Designing a nanobody against a Tautonia sigma 54 modulation protein

The site on the Tautonia sigma 54 modulation protein / S30EA ribosomal protein posed a mixed chemical problem. Nonpolar side chains lay beside acidic ones, many on loops, so a binder had to cover a greasy surface while accommodating charges that prefer water.

Target sequence: MRVVVRGVGVVVDRAIREHAGRRVGSALGRFGPRLGRVTLRLSIDGGSAVPGVRCGVTLGMPDGSVGVEDSGDEAFEAISRAVDRAGRALGREVDRRRAAI

Starting nanobody: QVQLQESGGGSVQAGGSLRLSCVASGSISSIKSMDWYRQAPGKQRELVAGIFRDGLRYYGDFVKGRFTISRDNAKNTVYLQMDSLKPEDTAVYYCAAAVVGSGGRREDYWGHGTQVTVSS

Here is the predicted structure of the unmutated complex.
Amino acid sequence: MRVVVRGVGVVVDRAIREHAGRRVGSALGRFGPRLGRVTLRLSIDGGSAVPGVRCGVTLGMPDGSVGVEDSGDEAFEAISRAVDRAGRALGREVDRRRAAI
Amino acid sequence: QVQLQESGGGSVQAGGSLRLSCVASGSISSIKSMDWYRQAPGKQRELVAGIFRDGLRYYGDFVKGRFTISRDNAKNTVYLQMDSLKPEDTAVYYCAAAVVGSGGRREDYWGHGTQVTVSS
């Protein structure tokens, strides 16, 4: 499992990248054998004078991908929410495939 | 309540540099981001740069690498280093802070502004 963090219109520093890596490991580590590349994209959320942060997560697998996004008042919150949503989405997909047996 | 005070504005020749400072005081623990905006006479206020509490930074498209936002958390101060200044950068520069208030609502606080004048 490889974690990539990209900024779209934002500057992502090492502290944010390290946080993202820890969060992905904690929330998605149980799926590690299924995952190749996990890509997080950070951007500004909203059009008001005071923006929030949007985080898009793409989970790469040999047989497809799962994509989700979420937001927060800062990068750490947006990352945590999006990664947790990704784990739930992947868990439901795994359970669905197993139930078909 | 949050109070913001800008400083460091002034006059400079094109190609020069200025460093703006914004000090936050009051109920600062709820600040989620601090931002710089500018407004030239007859123009709309526009985003220059911003920095979130966790260090994520962003810039307006016109900045093109000429300005750098930074923060000193110990002093509750955000800086805007402005390099390669052009006459079109002439404006009043405002500091703003985003606060998540009661009930989770965002509230904006603004400073009084500091004048930046860039001459040919």
């Amino acid at each position: 499992m490889r974690v990539v963090v990209r900024g779209v219109g934002v500057v992502v520093d090492r502290a944010i990248r390290e946080h993202a890596g820890r969060r992905v490991g904690s929330a998605l580590g149980r799926f590690g054998p299924r995952l190749g590349r996990v890509t997080l994209r950070l951007s500004i959320d909203g059009g008001s004078a005071v923006p929030g942060v949007r985080c898009g997560v793409t989970l790469g697998m040999p047989d497809g991908s799962v994509g989700v996004e979420d937001s927060g008042d800062e990068a750490f919150e947006a990352i945590s929410r999006a990664v947790d949503r990704a784990g739930r989405a992947l868990g439901r997909e795994v359970d669905r495939r197993r139930a078909a047996i | 309540q949050v109070q913001l005070q800008e400083s460091g504005g002034g006059s400079v020749q094109a190609g020069g540099s200025l460093r703006l400072s914004c000090v936050a005081s009051g109920s600062i623990s709820s600040i989620k981001s601090m931002d710089w905006y500018r407004q030239a006479p007859g123009k709309q206020r526009e985003l220059v740069a911003g920095i979130f509490r966790d260090g994520l930074r962003y810039y307006g498209d016109f900045v093109k690498g000429r300005f750098t936002i930074s923060r000193d958390n110990a002093k509750n101060t955000v800086y805007l280093q402005m390099d390669s200044l052009k006459p079109e950068d002439t404006a009043v520069y405002y500091c703003a802070a985003a606060v998540v208030g009661s009930g989770g609502r965002r509230e904006d606080y603004w400073g009084h502004g500091t004048q930046v004048t860039v001459s040919s």

Every structure and change in binding described here was computed, and none was measured. Residues are numbered sequentially along each chain, without an antibody numbering scheme. All mutations were in the nanobody, and each design was built on and compared with the parent, the best design so far.

1. D108P replaced a CDR3 aspartate that rested against target Val50. Computed binding rose sharply, and this design became the parent. Pro108 kept that contact, although binder Tyr37 lost a hydrogen bond to target Ala49, and binder Arg53 a salt bridge to target Glu74. Proline probably suited the nonpolar valine better than a charge did, and may have stiffened CDR3.

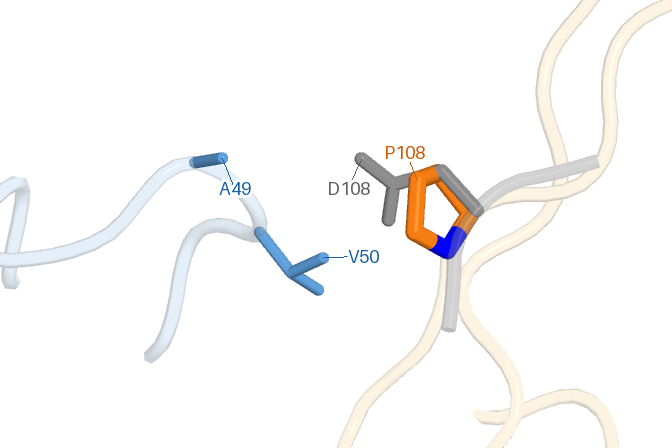
D108P beside target Ala49 and Val50, with the old side chain gray, the new one orange and target residues blue. Dashes in these pictures mark polar contacts in a single prediction; a bond that most other predictions lack is treated as absent in the text.

2. R57S changed a CDR2 arginine that lay against target Val11 and shared a backbone hydrogen bond with it, while A98G removed a CDR3 methyl group beside target Val50. The pair was predicted to strengthen binding and was carried forward. Ser57 kept the hydrogen bond, which needs no particular side chain, and Gly98 only grazed target Ala49 and Val50. These contacts did not explain the gain.

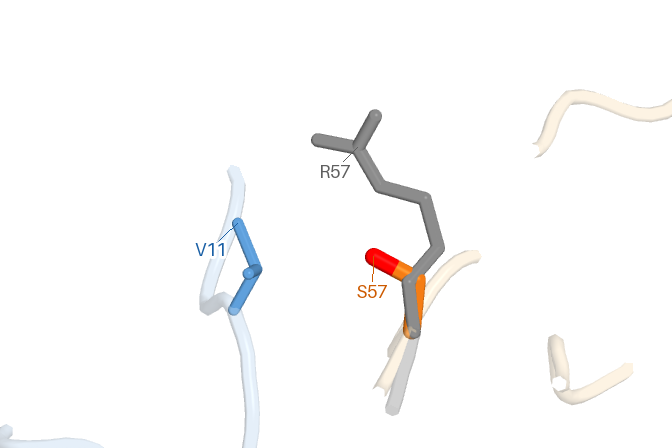
R57S beside target Val11.

3. S33I put a branched, nonpolar residue in place of a CDR1 serine touching target Pro51. Computed binding fell steeply, so the serine stayed. The nanobody could no longer be placed reliably, perhaps because isoleucine crowded the target loop.

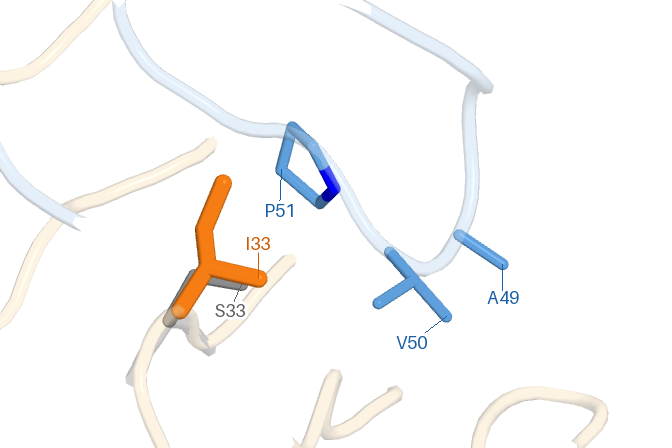
S33I overlaid on the parent's pose, near target Ala49, Val50 and Pro51.

4. G103S added a small polar side chain at a CDR3 position without consistent target contact. Predicted binding was essentially unchanged, and the parent was retained. Ser103 likewise found no lasting partner.

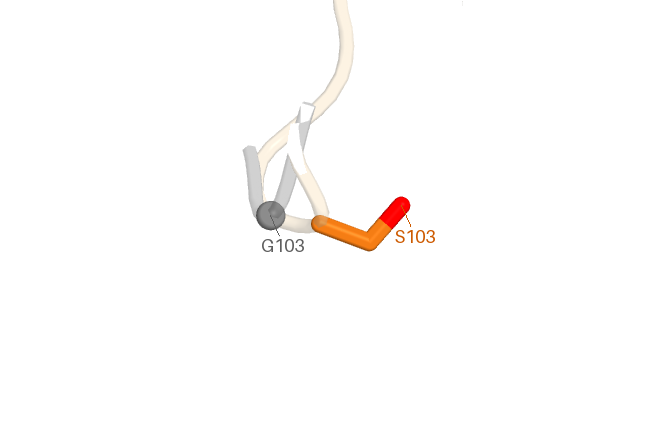
G103S, with no target residue close enough to draw.

5. L56F enlarged a CDR2 leucine nestled among target Val10, Val12, Ile16, Val53 and Ala75, and Y59M replaced a tyrosine lying on target Val11. Together they were predicted to weaken binding greatly and were dropped. No dependable binding geometry emerged. Phenylalanine may have overfilled the hydrophobic pocket, though losing the tyrosine could also have mattered.

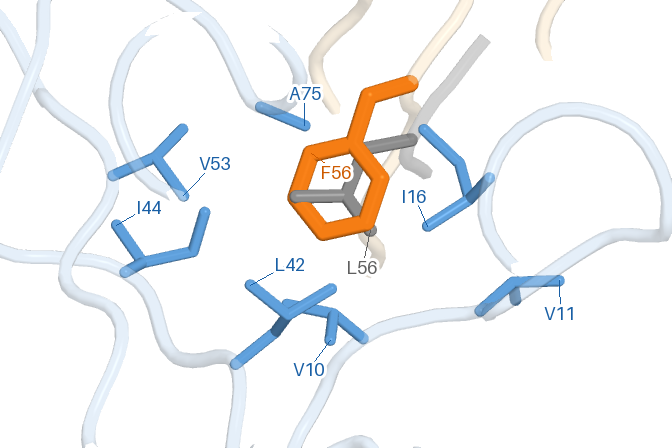
L56F among target Val10, Ile16, Val53 and Ala75.

6. F52Y added a hydroxyl to the CDR2 ring contacting target Ile44, Pro51, Gly52, Val53, Asp73 and Glu74. R106Y replaced a CDR3 arginine that hydrogen-bonded to the target backbone at Val50 and Pro51 and formed a salt bridge with Asp73. Computed binding went far down, and neither was kept. The model gave no trustworthy complex. Burying a hydroxyl, losing the arginine's polar bonds, or both could have been responsible.

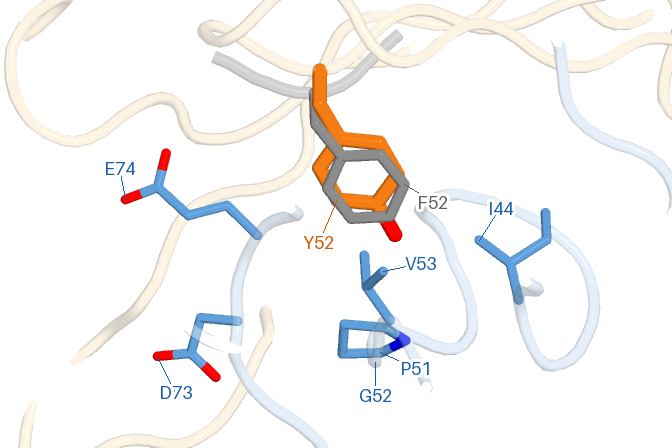
F52Y among target Ile44, Pro51, Val53, Asp73 and Glu74.

7. S30L altered a CDR1 serine with no regular target contact, Y58R a CDR2 tyrosine against target Val10 and Ile44, and E107T a CDR3 glutamate brushing target Val50. Computed binding went up, making this the new parent. Arg58 kept the tyrosine's contacts and also reached target Pro51, while Leu30 and Thr107 gained none and binder Phe52 left target Asp73. Arginine's long hydrocarbon stem can lie against nonpolar groups, and the more positive net charge may have suited this acidic site, but no mutation was tested alone.

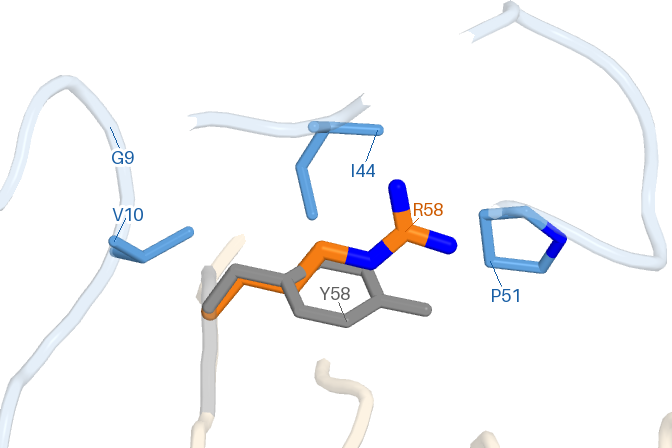
Y58R beside target Val10, Ile44 and Pro51.

8. S57R restored arginine at the backbone link to target Val11, R58F replaced the side chain spanning target Val10, Ile44 and Pro51, and P108A shrank the proline now against target Ala49 and Val50. The combination was predicted to weaken binding and was set aside. Arg57 again leaned on the valine and Phe58 kept the same partners, but Ala108 scarcely reached the target. Losing proline was a plausible cause, consistent with design 1.

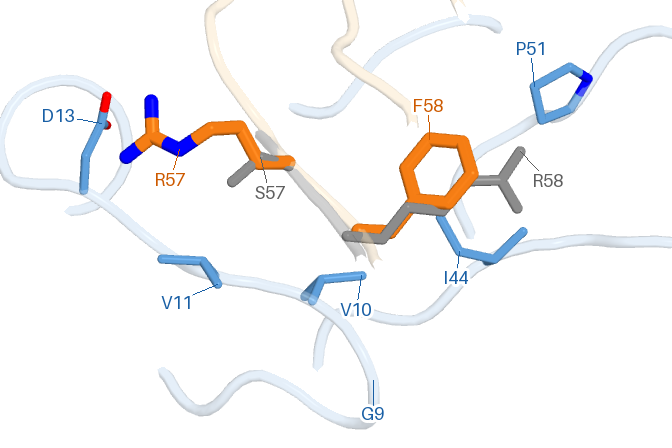
R58F and S57R near target Val10, Val11, Ile44 and Pro51.

9. R106F, on its own, removed the arginine bonded to target Val50, Pro51 and Asp73. A large drop in computed binding followed, and the parent stood. No reliable pose was found. Phenylalanine's side chain can neither donate hydrogen bonds nor pair with an acid, suggesting that those interactions anchored CDR3, as design 6 had also hinted.

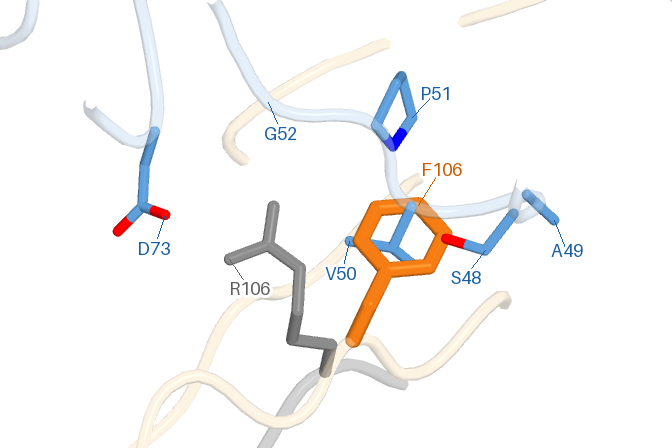
R106F overlaid on the parent's pose, near target Val50, Pro51 and Asp73.

10. L56I moved the branch point of the leucine in the target's hydrophobic pocket, and R58H shortened the residue lying across target Val10, Ile44 and Pro51. Predicted binding weakened markedly, and both were discarded. Ile56 touched target Val10, Leu42 and Ala75 but lost Val12, Ile16 and Val53. His58 missed target Pro51, to which binder Arg106 also lost its hydrogen bond. Because isoleucine is as greasy as leucine, shape probably contributed.

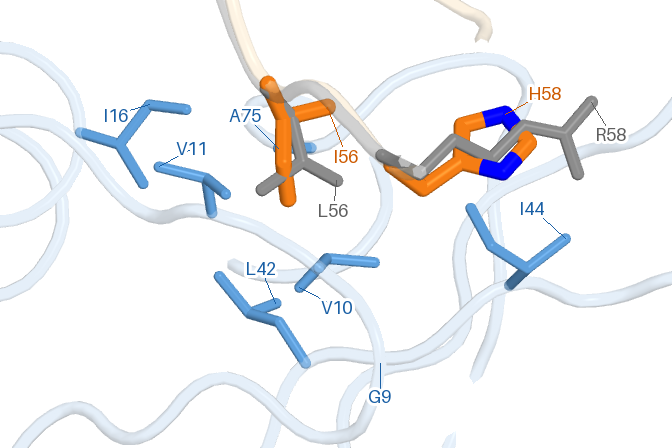
L56I and R58H near target Val10, Ile16, Leu42, Ile44 and Ala75.

11. S33D introduced an acid at the CDR1 serine, which in this parent only skimmed target Pro51. Computed binding plunged, and the mutation was not kept. The nanobody's placement became uncertain. As with isoleucine, extra bulk may have fitted poorly, here with the added cost of shielding a charge from water.

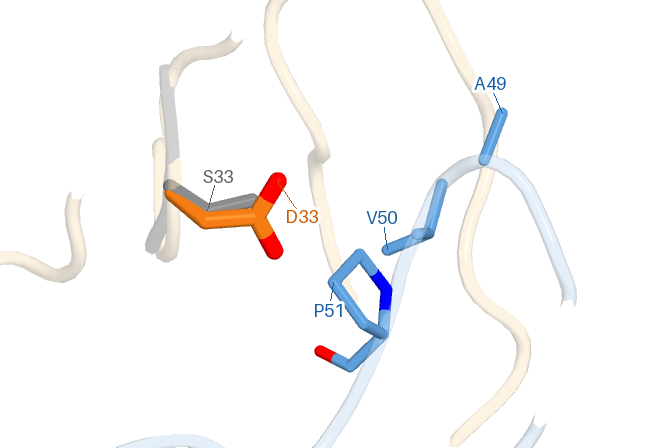
S33D overlaid on the parent's pose, near target Ala49, Val50 and Pro51.

12. S33R lengthened the same residue beside target Pro51, and S57G removed the side chain at the backbone link to target Val11. This design was predicted to weaken binding severely and was abandoned. Gly57 kept its hydrogen bond. Arg33 pressed on target Pro51, while binder Arg106 lost its bond to that proline. Crowding would fit all the replacements of Ser33, although glycine might also have loosened CDR2.

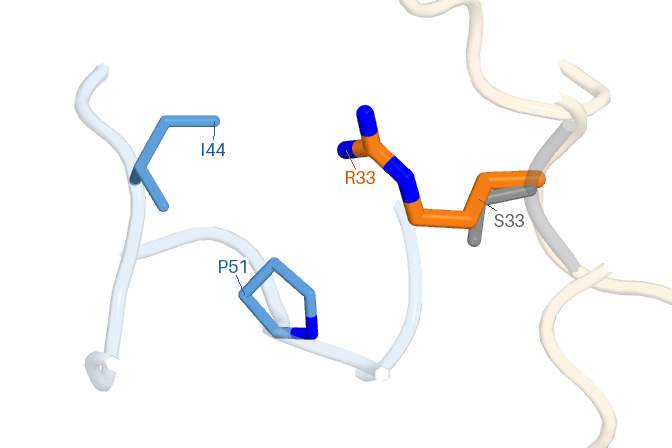
S33R beside target Ile44 and Pro51.

13. D54E extended a CDR2 aspartate that hydrogen-bonded to the target backbone at Ala75 and Phe76, close to the like-charged Glu74. T107D placed an acid where threonine grazed target Val50. Computed binding went down substantially, leaving the parent in place. Glu54 kept the same contacts, but binder Arg106 lost its hold on target Val50, and binder Phe52 on target Gly52. The longer side chain may have shifted the nanobody, or the added charge may have disturbed CDR3.

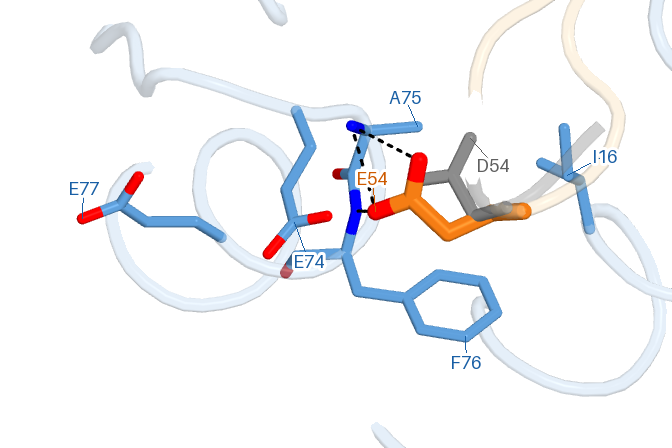
D54E near target Glu74, Ala75 and Phe76.

14. V99T, G101D and S102P changed a CDR3 valine lightly touching target Val50 and two residues with no stable target contact. Computed binding held about level, and none was adopted. Thr99 kept the light touch and the others stayed unengaged, so these positions probably contributed little.

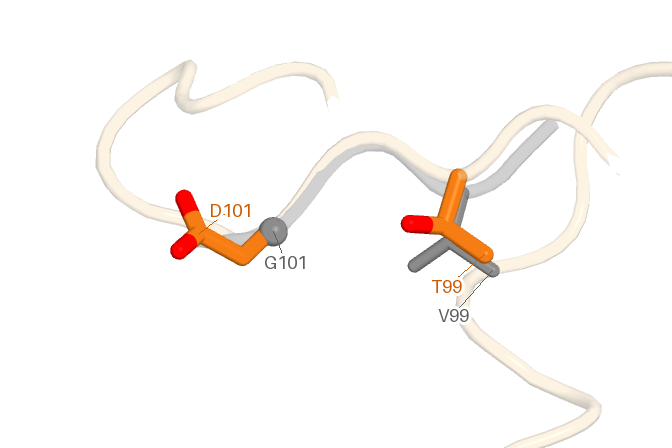
V99T and G101D, with no target residue close enough to draw.

15. V99I enlarged that same valine at the fringe of target Val50. It made no appreciable difference to predicted binding, and the parent remained. Ile99 still made only glancing contact, so its extra carbon apparently found nothing to cover.

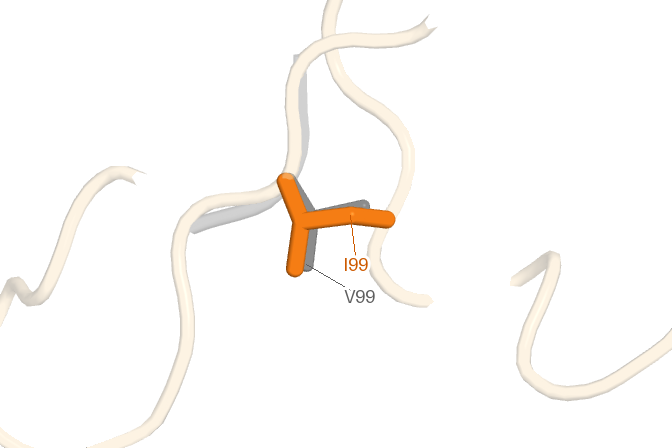
V99I, with no target residue near enough to show.

16. G98Y put a large ring on the CDR3 glycine that just reached target Val50. Computed binding went down, and glycine was retained. Tyr98 met target Pro51, but binder Pro108 lost its contacts with target Ala49 and Val50. The ring seemed to gain its contact by displacing more useful ones.

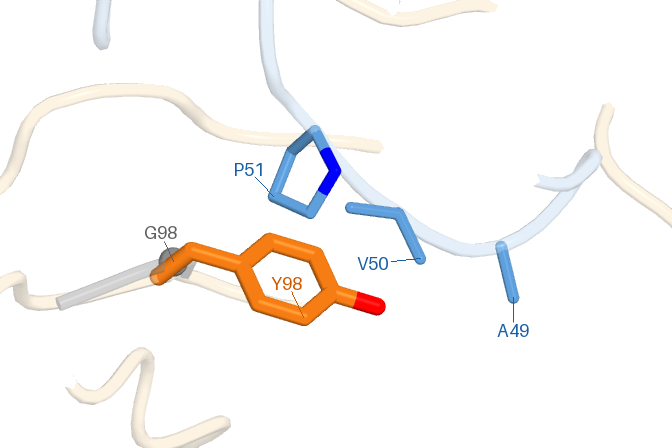
G98Y beside target Ala49, Val50 and Pro51.

Design 7 was the best overall, carrying S30L, R57S, Y58R, A98G, E107T and D108P. Its interface was modelled with confidence, and its predicted binding was far stronger than the starting nanobody's.

Final nanobody: QVQLQESGGGSVQAGGSLRLSCVASGSISLIKSMDWYRQAPGKQRELVAGIFRDGLSRYGDFVKGRFTISRDNAKNTVYLQMDSLKPEDTAVYYCAAGVVGSGGRRTPYWGHGTQVTVSS

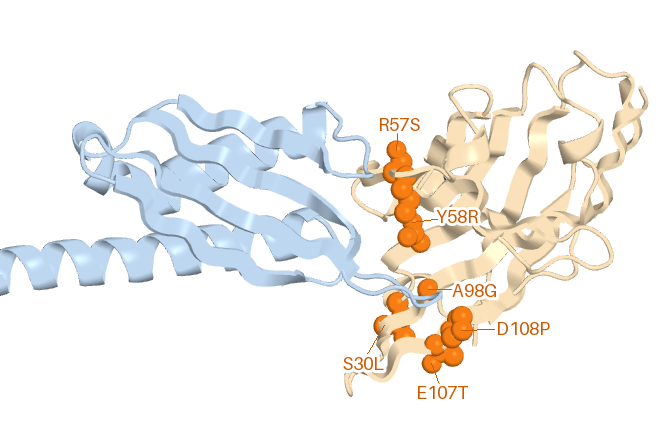
The final complex, with the target pale blue, the binder pale orange and side chains that differ from the start as orange spheres.

The predictions favored an interface carried by CDR2 and CDR3. In CDR2, this meant leucine at 56 in the hydrophobic pocket, phenylalanine at 52, and a short aspartate at 54 bonded to the target's helix backbone. Position 57 supplied a backbone bond, and a long arginine at 58 spanned nonpolar residues. These preferences were inferred from combined mutations.

Single mutations gave firmer support for proline at binder position 108, against target Val50, and for arginine at 106, linking that target loop to Asp73. The predictions argued against replacing this arginine with an aromatic residue or reshaping binder Leu56. They also favored keeping binder positions 33 and 98 small, since larger side chains beside target Pro51 consistently came with weaker computed binding.